Designing an antibody Fv against a Pleckstrin homology domain protein

The target is the bacterial Pleckstrin homology domain-containing protein from Candidatus Marsarchaeota group 1.

Target sequence: MAHTLKIEGDTLILEFKGLEQVAALKTRLEFKLKNITKVSTEPHKWIEGLRVAGAGLPGVIKEGSYVVSGKRVFFAMRHPEKCVTIEFENEEYDAIVVEVDDRQSVVEQIKSAIS

Starting Fv, numbered sequentially along each chain: VH: QVQLVESGGGSVQPGRSLRLSCEASGFTSPPLSSHWVRQPPGKGLEWVSSIRKIDDEIAYADSVKGRFTISRDNARNSLYLQMNSLRLEDTAFYYCAKKELPDNSPGLLVIYWGQGTLVTVSS VL: QSVLTQPPSASGTPGQRVTISCSGSSSNIGRADVYWYQQLPGTAPKLLIYRNNNRASGVPDRFSGSRSGTSASLAISGLRSEDEADYYCAAGDFSPPVSNVFGTGTKVTVL

The predicted pose of the binder on its target:
């Protein structure tokens, strides 16, 4: 997957590169840090709501905007066990599920930036 | 103009209880975190407890765990510290602090502090 | 309880550069952003630096911060008499249970 998740100023930024830009229909998503309500390494809540074939299976890419149990969720996921889940209030998405290289580091960076 | 005003300090004997309040006004957005920080007279700052917006996570310093309880009332914009089983070493100025990313100043982290309220524990 | 270690004092003459160290561990400064506070005599603390090296609103550019490894530093260039105050570093601490820690404090004296 060719995306990055980073913090700049008051903003959490998800950027897409290469072919993932086409699949995401976006080059970039931005979220205000102050609107984050939960950060977790447990994406099961959102994966269980996706009863679509291949959702949550290793190596199956889930990319783009979905409605899960009445909530708008953005996925950038191939391996669920490598994903962080970030939930929001007052944003375009109620949550994002994003594959990252080091889940604990991302959780700590987000919490540190806001604590 | 944001203001934080602490109240509820006073003099009490060891083993007694006090409840501190922090009333906030003028916030343009909900705070990222809310904290109690204390400072014994003539000494340094010591973090006591916090509530964070993310996960509603509550934390306590080891020195107060089990005796102090932080809470908040978002509708009244208030933060509280219930202090039970007070000890001599709890004597300090207690400050309320709140961290915010204001809507009208994107990218700037702001931390507001109250004036402090004195808690004296003595026999 | 964890604490960040600072020198108890630092001094300089007007116009000089003063630096204040802040030593922590891998569970705090090694993984968490560092904040710096100024406390003028008889007042509540005030934020100077957030997230290692960002100046708070209204803070002059002669104040700067840095973080490397498990340590952080505050620098005051062009020292002025109004900079005479106590300075504290602070960070989150990710050792379970998660907490926050302040530095021991540094009194800056302008000679």
């Amino acid at each position: 997957m060719a995306h990055t998740l980073k913090i700049e100023g008051d903003t959490l930024i998800l950027e897409f590169k290469g072919l993932e830009q086409v699949a995401a229909l976006k080059t970039r998503l931005e979220f205000k840090l102050k609107n984050i309500t939960k950060v977790s390494t447990e994406p099961h809540k959102w994966i269980e709501g996706l009863r679509v074939a291949g959702a949550g299976l290793p190596g199956v890419i889930k990319e783009g905007s979905y409605v899960v149990s009445g909530k708008r969720v953005f996925f950038a996921m191939r391996h669920p066990e490598k994903c962080v889940t970030i939930e929001f209030e007052n944003e375009e998405y109620d949550a994002i599920v994003v594959e990252v290289d080091d889940r604990q580091s991302v959780v700590e960076q987000i919490k540190s930036a806001i604590s | 103009q944001v203001q934080l005003v602490e109240s509820g300090g006073g003099s009490v004997q060891p083993g007694r209880s006090l409840r501190l309040s922090c009333e906030a006004s003028g916030f343009t957005s909900p705070p990222l975190s809310s904290h109690w920080v204390r400072q014994p007279p003539g000494k340094g700052l010591e973090w006591v407890s916090s509530i964070r917006k993310i996960d509603d996570e509550i934390a306590y310093a080891d020195s107060v765990k089990g005796r102090f309880t932080i809470s908040r009332d978002n509708a009244r914009n208030s933060l509280y510290l219930q202090m039970n089983s007070l000890r001599l070493e709890d004597t300090a100025f207690y400050y309320c602090a709140k961290k915010e990313l204001p809507d009208n100043s994107p990218g700037l982290l702001v931390i507001y502090w109250g004036q402090g309220t004195l808690v004296t524990v003595s026999s | 309880q964890s604490v960040l270690t600072q020198p108890p004092s630092a001094s300089g003459t007007p116009g000089q550069r003063v630096t204040i160290s802040c030593s922590g561990s891998s569970s705090n400064i090694g993984r968490a952003d560092v904040y710096w506070y100024q406390q003028l005599p008889g007042t509540a603390p005030k934020l100077l630096i957030y997230r290692n090296n960002n100046r708070a609103s209204g803070v002059p550019d002669r104040f700067s911060g840095s973080r490397s490894g498990t340590s952080a530093s505050l620098a005051i260039s062009g020292l002025r008499s109004e900079d005479e105050a106590d300075y504290y570093c602070a960070a989150g601490d990710f050792s379970p249970p998660v907490s926050n820690v302040f530095g021991t404090g540094t009194k800056v004296t302008v000679l």

Every structure and every effect on binding here is a computed prediction, not a measurement.

Heavy Lys99 rests against target Ser115 and hydrogen-bonds to its backbone. What verdict would you give heavy lysine 99 to serine?

Result: Unfavourable; predicted binding drops sharply, and the candidate cannot be placed reliably. Ser115 ends the target chain, so a long, positive side chain probably suits its terminal carboxylate.

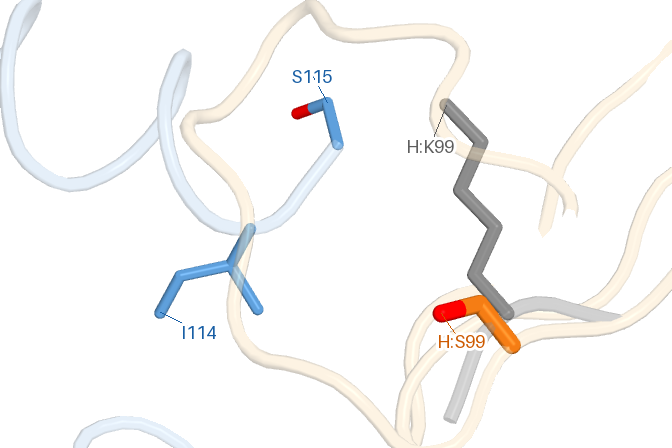
Heavy lysine 99 to serine is overlaid on the earlier pose, with the old side chain gray, the new one orange, and target Ile114 and Ser115 blue. The close-ups each come from a single predicted structure, whose polar contacts are dashed; the text counts only contacts that most of the models share.

Light Arg51 hydrogen-bonds to the backbone of target Gly9 and Ala113 and leans on the latter. Does binding survive light arginine 51 to glycine intact?

Result: No, it is predicted to weaken, and the pose becomes uncertain. Glycine presumably cannot bridge these two stretches of the target.

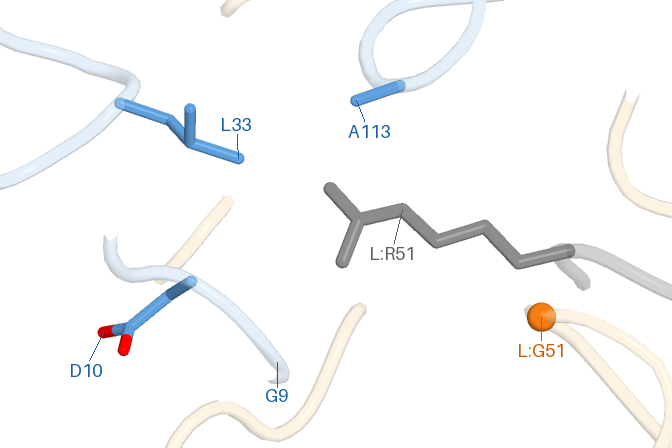
Light arginine 51 to glycine appears with target Gly9, Asp10, Leu33 and Ala113.

Light Phe94 lies against Glu108, Lys111 and Ser112 on a target helix. What happens if we go with light phenylalanine 94 to histidine?

Result: Computed binding gets much weaker, with no dependable pose. A smaller, more polar ring may cover the carbon portions of those side chains poorly.

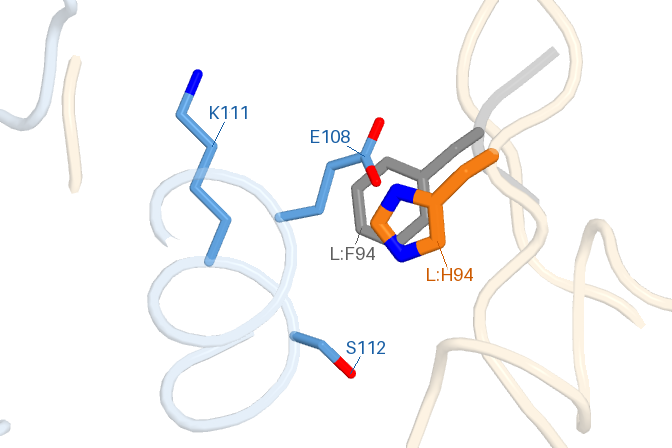
Light phenylalanine 94 to histidine appears with target Glu108, Lys111 and Ser112.

Heavy Asp55 pairs backbone to backbone with target Thr37 and forms a salt bridge with target Lys111. Were the binder to carry heavy aspartate 55 to isoleucine, how would it fare?

Result: Likely far worse than the current lead, with no trustworthy placement. Losing the charge opposite the lysine is a plausible cause.

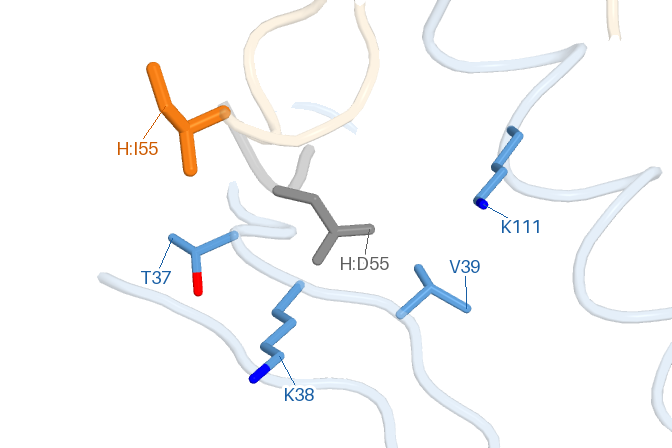
Heavy aspartate 55 to isoleucine appears with target Thr37, Lys38, Val39 and Lys111.

Heavy Leu32 nestles against target Lys34 and Ile114. Does heavy leucine 32 to tyrosine cost us anything?

Result: Yes, predicted binding falls. Tyrosine keeps both contacts, reaches target Leu33 and hydrogen-bonds to the target's Lys34 backbone, but heavy Arg52 loses its hydrogen bond to target Ser115. The larger ring may shift the neighbouring fit.

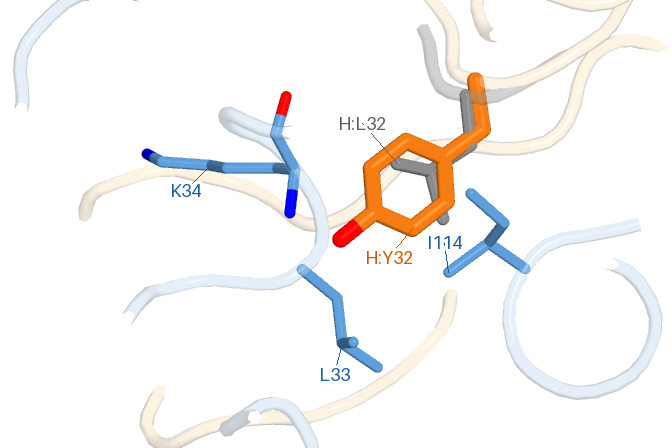
Heavy leucine 32 to tyrosine appears with target Leu33, Lys34 and Ile114.

Heavy Ile54 sits among target Ile36, Lys38, Val39 and Ile114. How would you judge heavy isoleucine 54 to methionine?

Result: Unfavourable; modelled binding goes down steeply, and no clear arrangement emerges. This largely hydrophobic patch may prefer a compact, branched side chain to a flexible one.

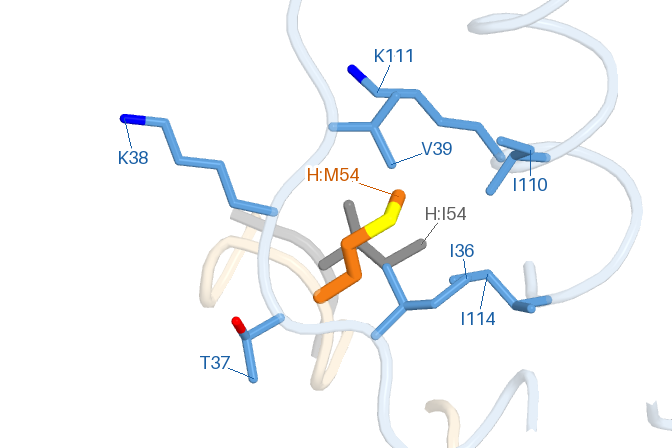
Heavy isoleucine 54 to methionine appears among target residues including Ile36, Lys38, Val39 and Ile114.

Heavy Lys53 bonds to the target's Lys34 backbone and pairs with its Glu89, while heavy Glu57 pairs with target Lys111. Light Ala32 grazes target Ser112, to which the light Asp33 backbone hydrogen-bonds. Does binding survive heavy lysine 53 to tyrosine, heavy glutamate 57 to isoleucine, light alanine 32 to lysine and light aspartate 33 to glutamate together?

Result: No, it is expected to weaken greatly, and the pose is unresolved. Removing two salt bridges could explain this, but no single mutation can be blamed.

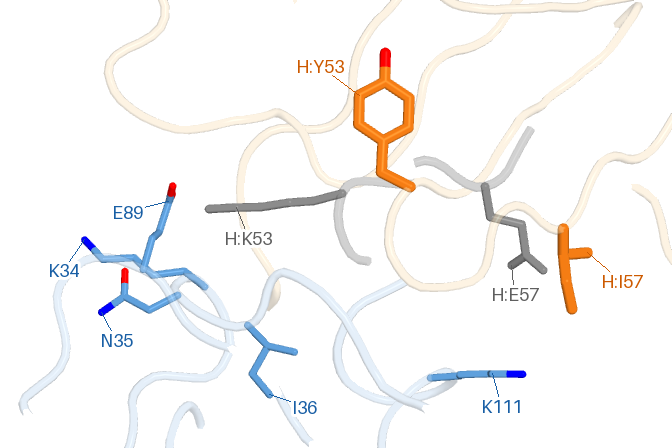
Heavy lysine 53 to tyrosine and glutamate 57 to isoleucine appear with target Lys34, Glu89 and Lys111.

Heavy Ser33 brushes target Ser115, heavy Asp55 holds target Thr37 and Lys111, and light Ala32 and Asp33 meet target Ser112. What happens with heavy serine 33 to isoleucine, heavy aspartate 55 to glutamine, light alanine 32 to serine and light aspartate 33 to threonine?

Result: Predicted binding gets far weaker, without a credible pose. The lost charge at heavy 55 is one suspect among several.

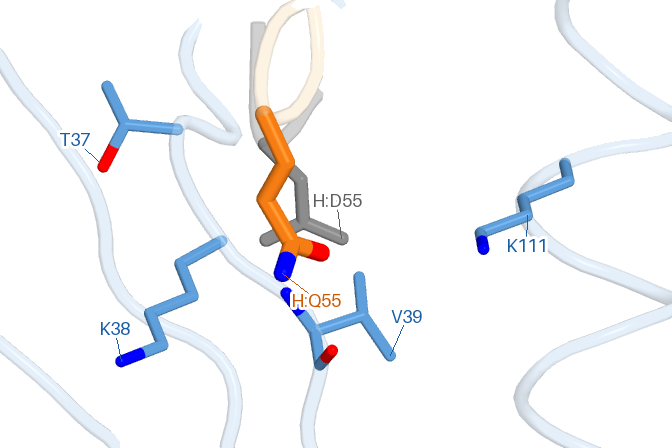
Heavy aspartate 55 to glutamine appears with target Thr37, Lys38, Val39 and Lys111.

Heavy Pro106 skims target Asp10, to which the heavy Gly107 backbone hydrogen-bonds. Heavy Lys53 holds target Lys34 and Glu89, and light Phe94 covers the target helix. How would a candidate fare with heavy lysine 53 to leucine, heavy proline 106 to lysine, heavy glycine 107 to aspartate and light phenylalanine 94 to tryptophan?

Result: Likely much worse than the current lead, and its placement is doubtful. A lost salt bridge, repulsion from target Asp10 or an oversized ring could each contribute.

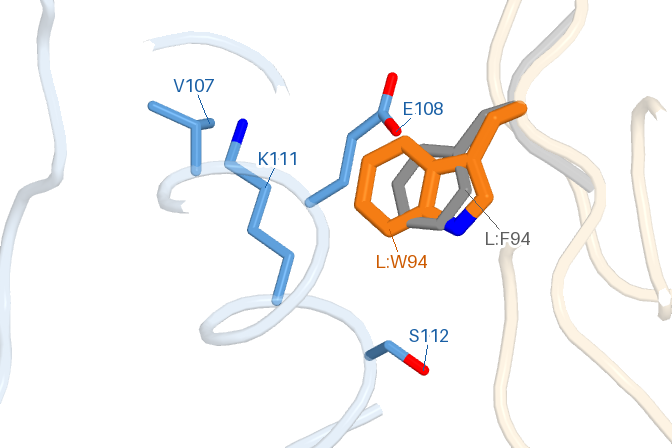
Light phenylalanine 94 to tryptophan is overlaid on the earlier pose beside target Val107, Glu108, Lys111 and Ser112.

Light Tyr35 only grazes target Ser112, Ala113 and Ser115. Is there a price for light tyrosine 35 to glycine?

Result: No cost; computed binding holds. Glycine makes no lasting contact, heavy Arg52 lets go of target Ser115, and heavy Leu101 leaves target Lys34. The contacts do not explain this tolerance. The starting design remains the current lead.

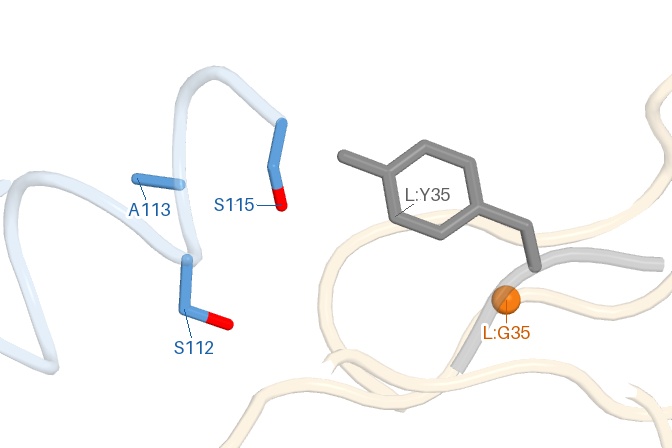
Light tyrosine 35 to glycine appears with target Ser112, Ala113 and Ser115.

Light Asp33 bonds through its backbone to target Ser112, while heavy Leu109, light Asn52 and light Gly92 have no consistent target contact. What is your verdict on heavy leucine 109 to isoleucine, light aspartate 33 to leucine, light asparagine 52 to aspartate and light glycine 92 to tyrosine?

Result: Favourable; predicted binding goes up, and all four enter the current lead. Light Leu33 keeps the backbone bond and presses on target Ser112 and Ala113, while light Tyr92 covers target Ser115. Heavy Ile109 brushes target Ala113, and light Asp52 stays unengaged. Elsewhere, heavy Asp103 gains a salt bridge to target Lys32, and light Tyr35 bonds to the target's Ser115 backbone as heavy Arg52 loses its bond to that serine. Fuller packing around the helix end may help, though the credit cannot be divided.

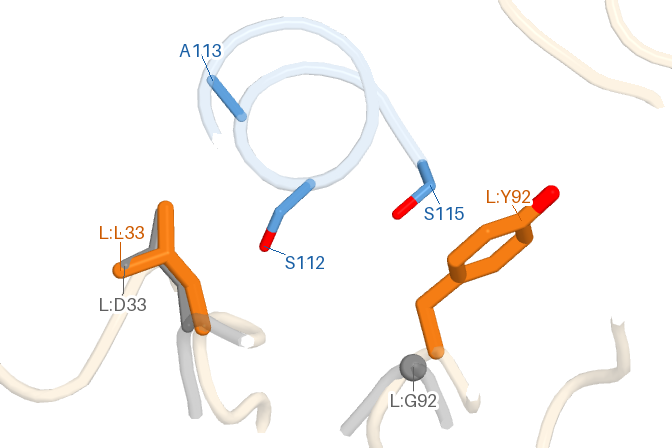
Light aspartate 33 to leucine and glycine 92 to tyrosine appear with target Ser112, Ala113 and Ser115.

Heavy Gly107 now merely skims target Gly9 and Asp10. Does binding survive heavy glycine 107 to arginine?

Result: Yes, intact in the prediction, though the mutation is not kept. Arginine hardly reaches target Asp10, and the heavy Asp103 bridge to target Lys32 disappears. The position seems too peripheral to use the added charge.

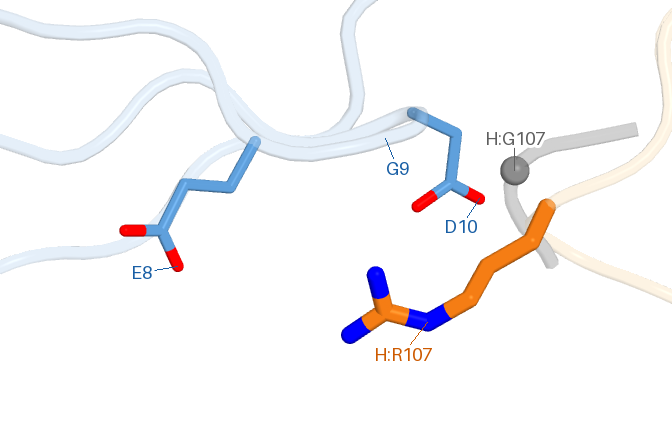
Heavy glycine 107 to arginine appears with target Glu8, Gly9 and Asp10.

Heavy Leu101 rests on target Asp10 and Lys34. What happens if we choose heavy leucine 101 to methionine?

Result: Modelled binding improves, and methionine joins the current lead. It touches the same residues, so the contacts leave the gain unexplained; perhaps its flexibility allows a closer fit.

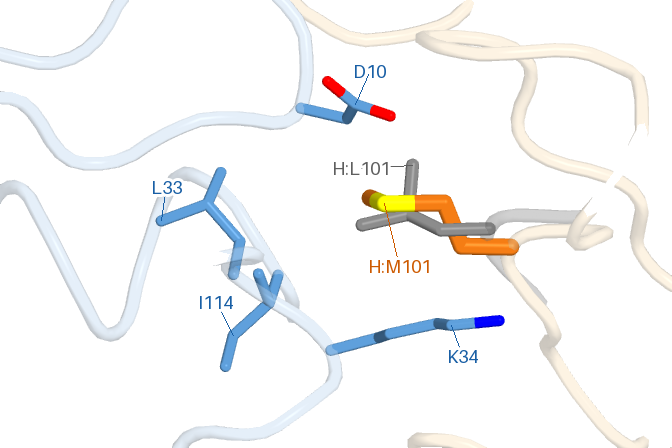
Heavy leucine 101 to methionine appears with target Asp10, Leu33, Lys34 and Ile114.

Heavy Arg52 and light Tyr92 lean on target Ser115, light Tyr35 bonds to its backbone, and heavy Asp103 pairs with target Lys34. How would the binder fare with heavy arginine 52 to threonine, heavy aspartate 103 to threonine, light tyrosine 35 to phenylalanine and light tyrosine 92 to tryptophan?

Result: Likely on par with the current lead, which stays. Light Phe35 loses the bond to target Ser115, but light Trp92 supplies one and lies against that serine, as do heavy Thr52 and Ser33. Heavy Thr103 replaces the salt bridge with a hydrogen bond. Gains and losses may cancel.

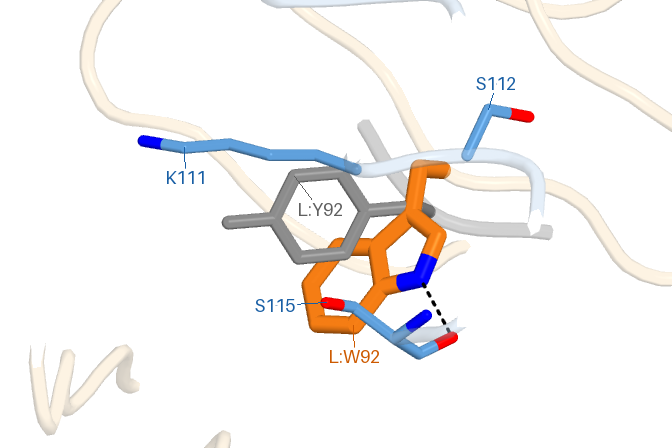
Light tyrosine 92 to tryptophan appears with target Lys111, Ser112 and Ser115.

In the current lead, light Tyr35 still hydrogen-bonds to the backbone of target Ser115. Does light tyrosine 35 to arginine cost us anything?

Result: No, it gains predicted binding and is carried forward. Arginine keeps the bond, although light Leu33 slips off target Ala113. Positive charge near the terminal carboxylate may offer something that tyrosine, phenylalanine and glycine cannot.

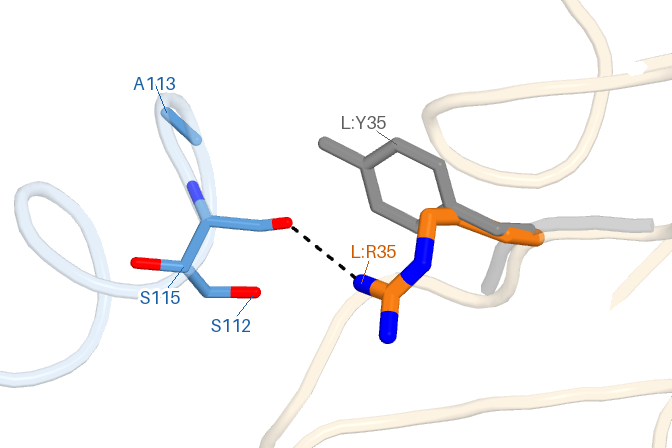
Light tyrosine 35 to arginine appears with target Ser112, Ala113 and Ser115.

Heavy Asp55 now bonds to the target's Val39 backbone as well as holding its Thr37 and Lys111. What verdict would you give heavy aspartate 55 to methionine?

Result: Unfavourable; computed binding falls a long way, and the current lead stands. Methionine keeps the backbone pairing with target Thr37 and touches target Lys38, and light Leu33 regains target Ala113. However, the salt bridge and the bond to target Val39 vanish. Together with the isoleucine and glutamine candidates, this suggests that the carboxylate matters.

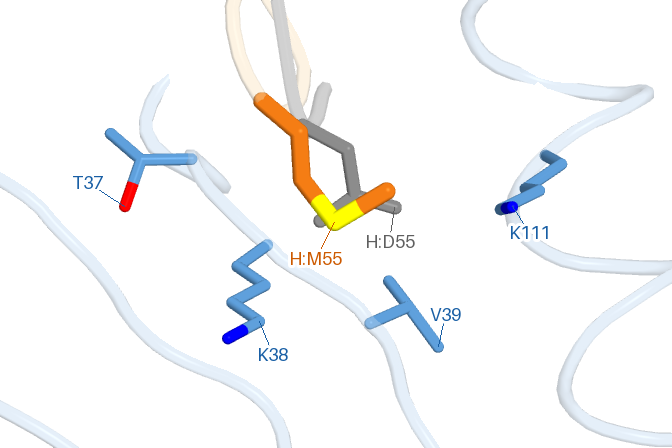
Heavy aspartate 55 to methionine appears with target Thr37, Lys38, Val39 and Lys111.

The best design, predicted to bind far better than the start and with a confidently modelled interface, carries heavy Met101 and Ile109 with light Leu33, Arg35, Asp52 and Tyr92.

Final sequence: VH: QVQLVESGGGSVQPGRSLRLSCEASGFTSPPLSSHWVRQPPGKGLEWVSSIRKIDDEIAYADSVKGRFTISRDNARNSLYLQMNSLRLEDTAFYYCAKKEMPDNSPGLIVIYWGQGTLVTVSS VL: QSVLTQPPSASGTPGQRVTISCSGSSSNIGRALVRWYQQLPGTAPKLLIYRDNNRASGVPDRFSGSRSGTSASLAISGLRSEDEADYYCAAYDFSPPVSNVFGTGTKVTVL

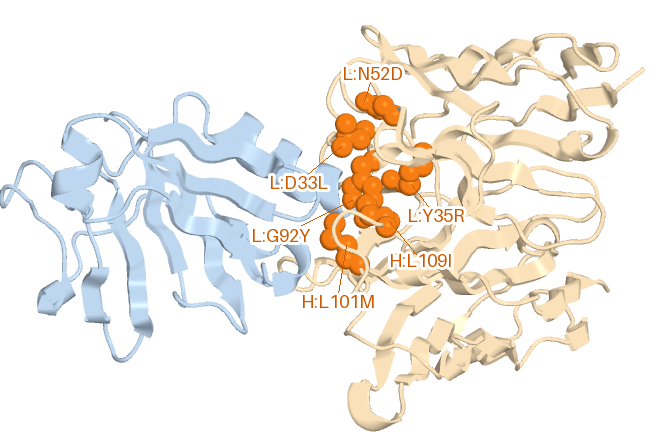
The final complex shows the target in pale blue and the binder in pale orange, with side chains that differ from the start as orange spheres.

What does this target want? At its strand and adjoining helix, the predictions favour branched heavy Ile54 in the hydrophobic patch, acidic heavy Asp55 facing target Lys111, and aromatic light Phe94 along the helix. Near the chain end they favour long, positive hydrogen-bond donors: heavy Lys99 and light Arg35 at target Ser115, and light Arg51 between target Gly9 and Ala113. Beside target Lys34, they prefer leucine at heavy 32 and methionine at heavy 101.

Packing from light Leu33 and Tyr92 and salt bridges from heavy Lys53 and Glu57 also look useful, though the evidence comes only from combined mutations. The predictions argue against neutralising heavy 55, shortening heavy 99 or light 51, or placing tyrosine at heavy 32, methionine at heavy 54 or histidine at light 94.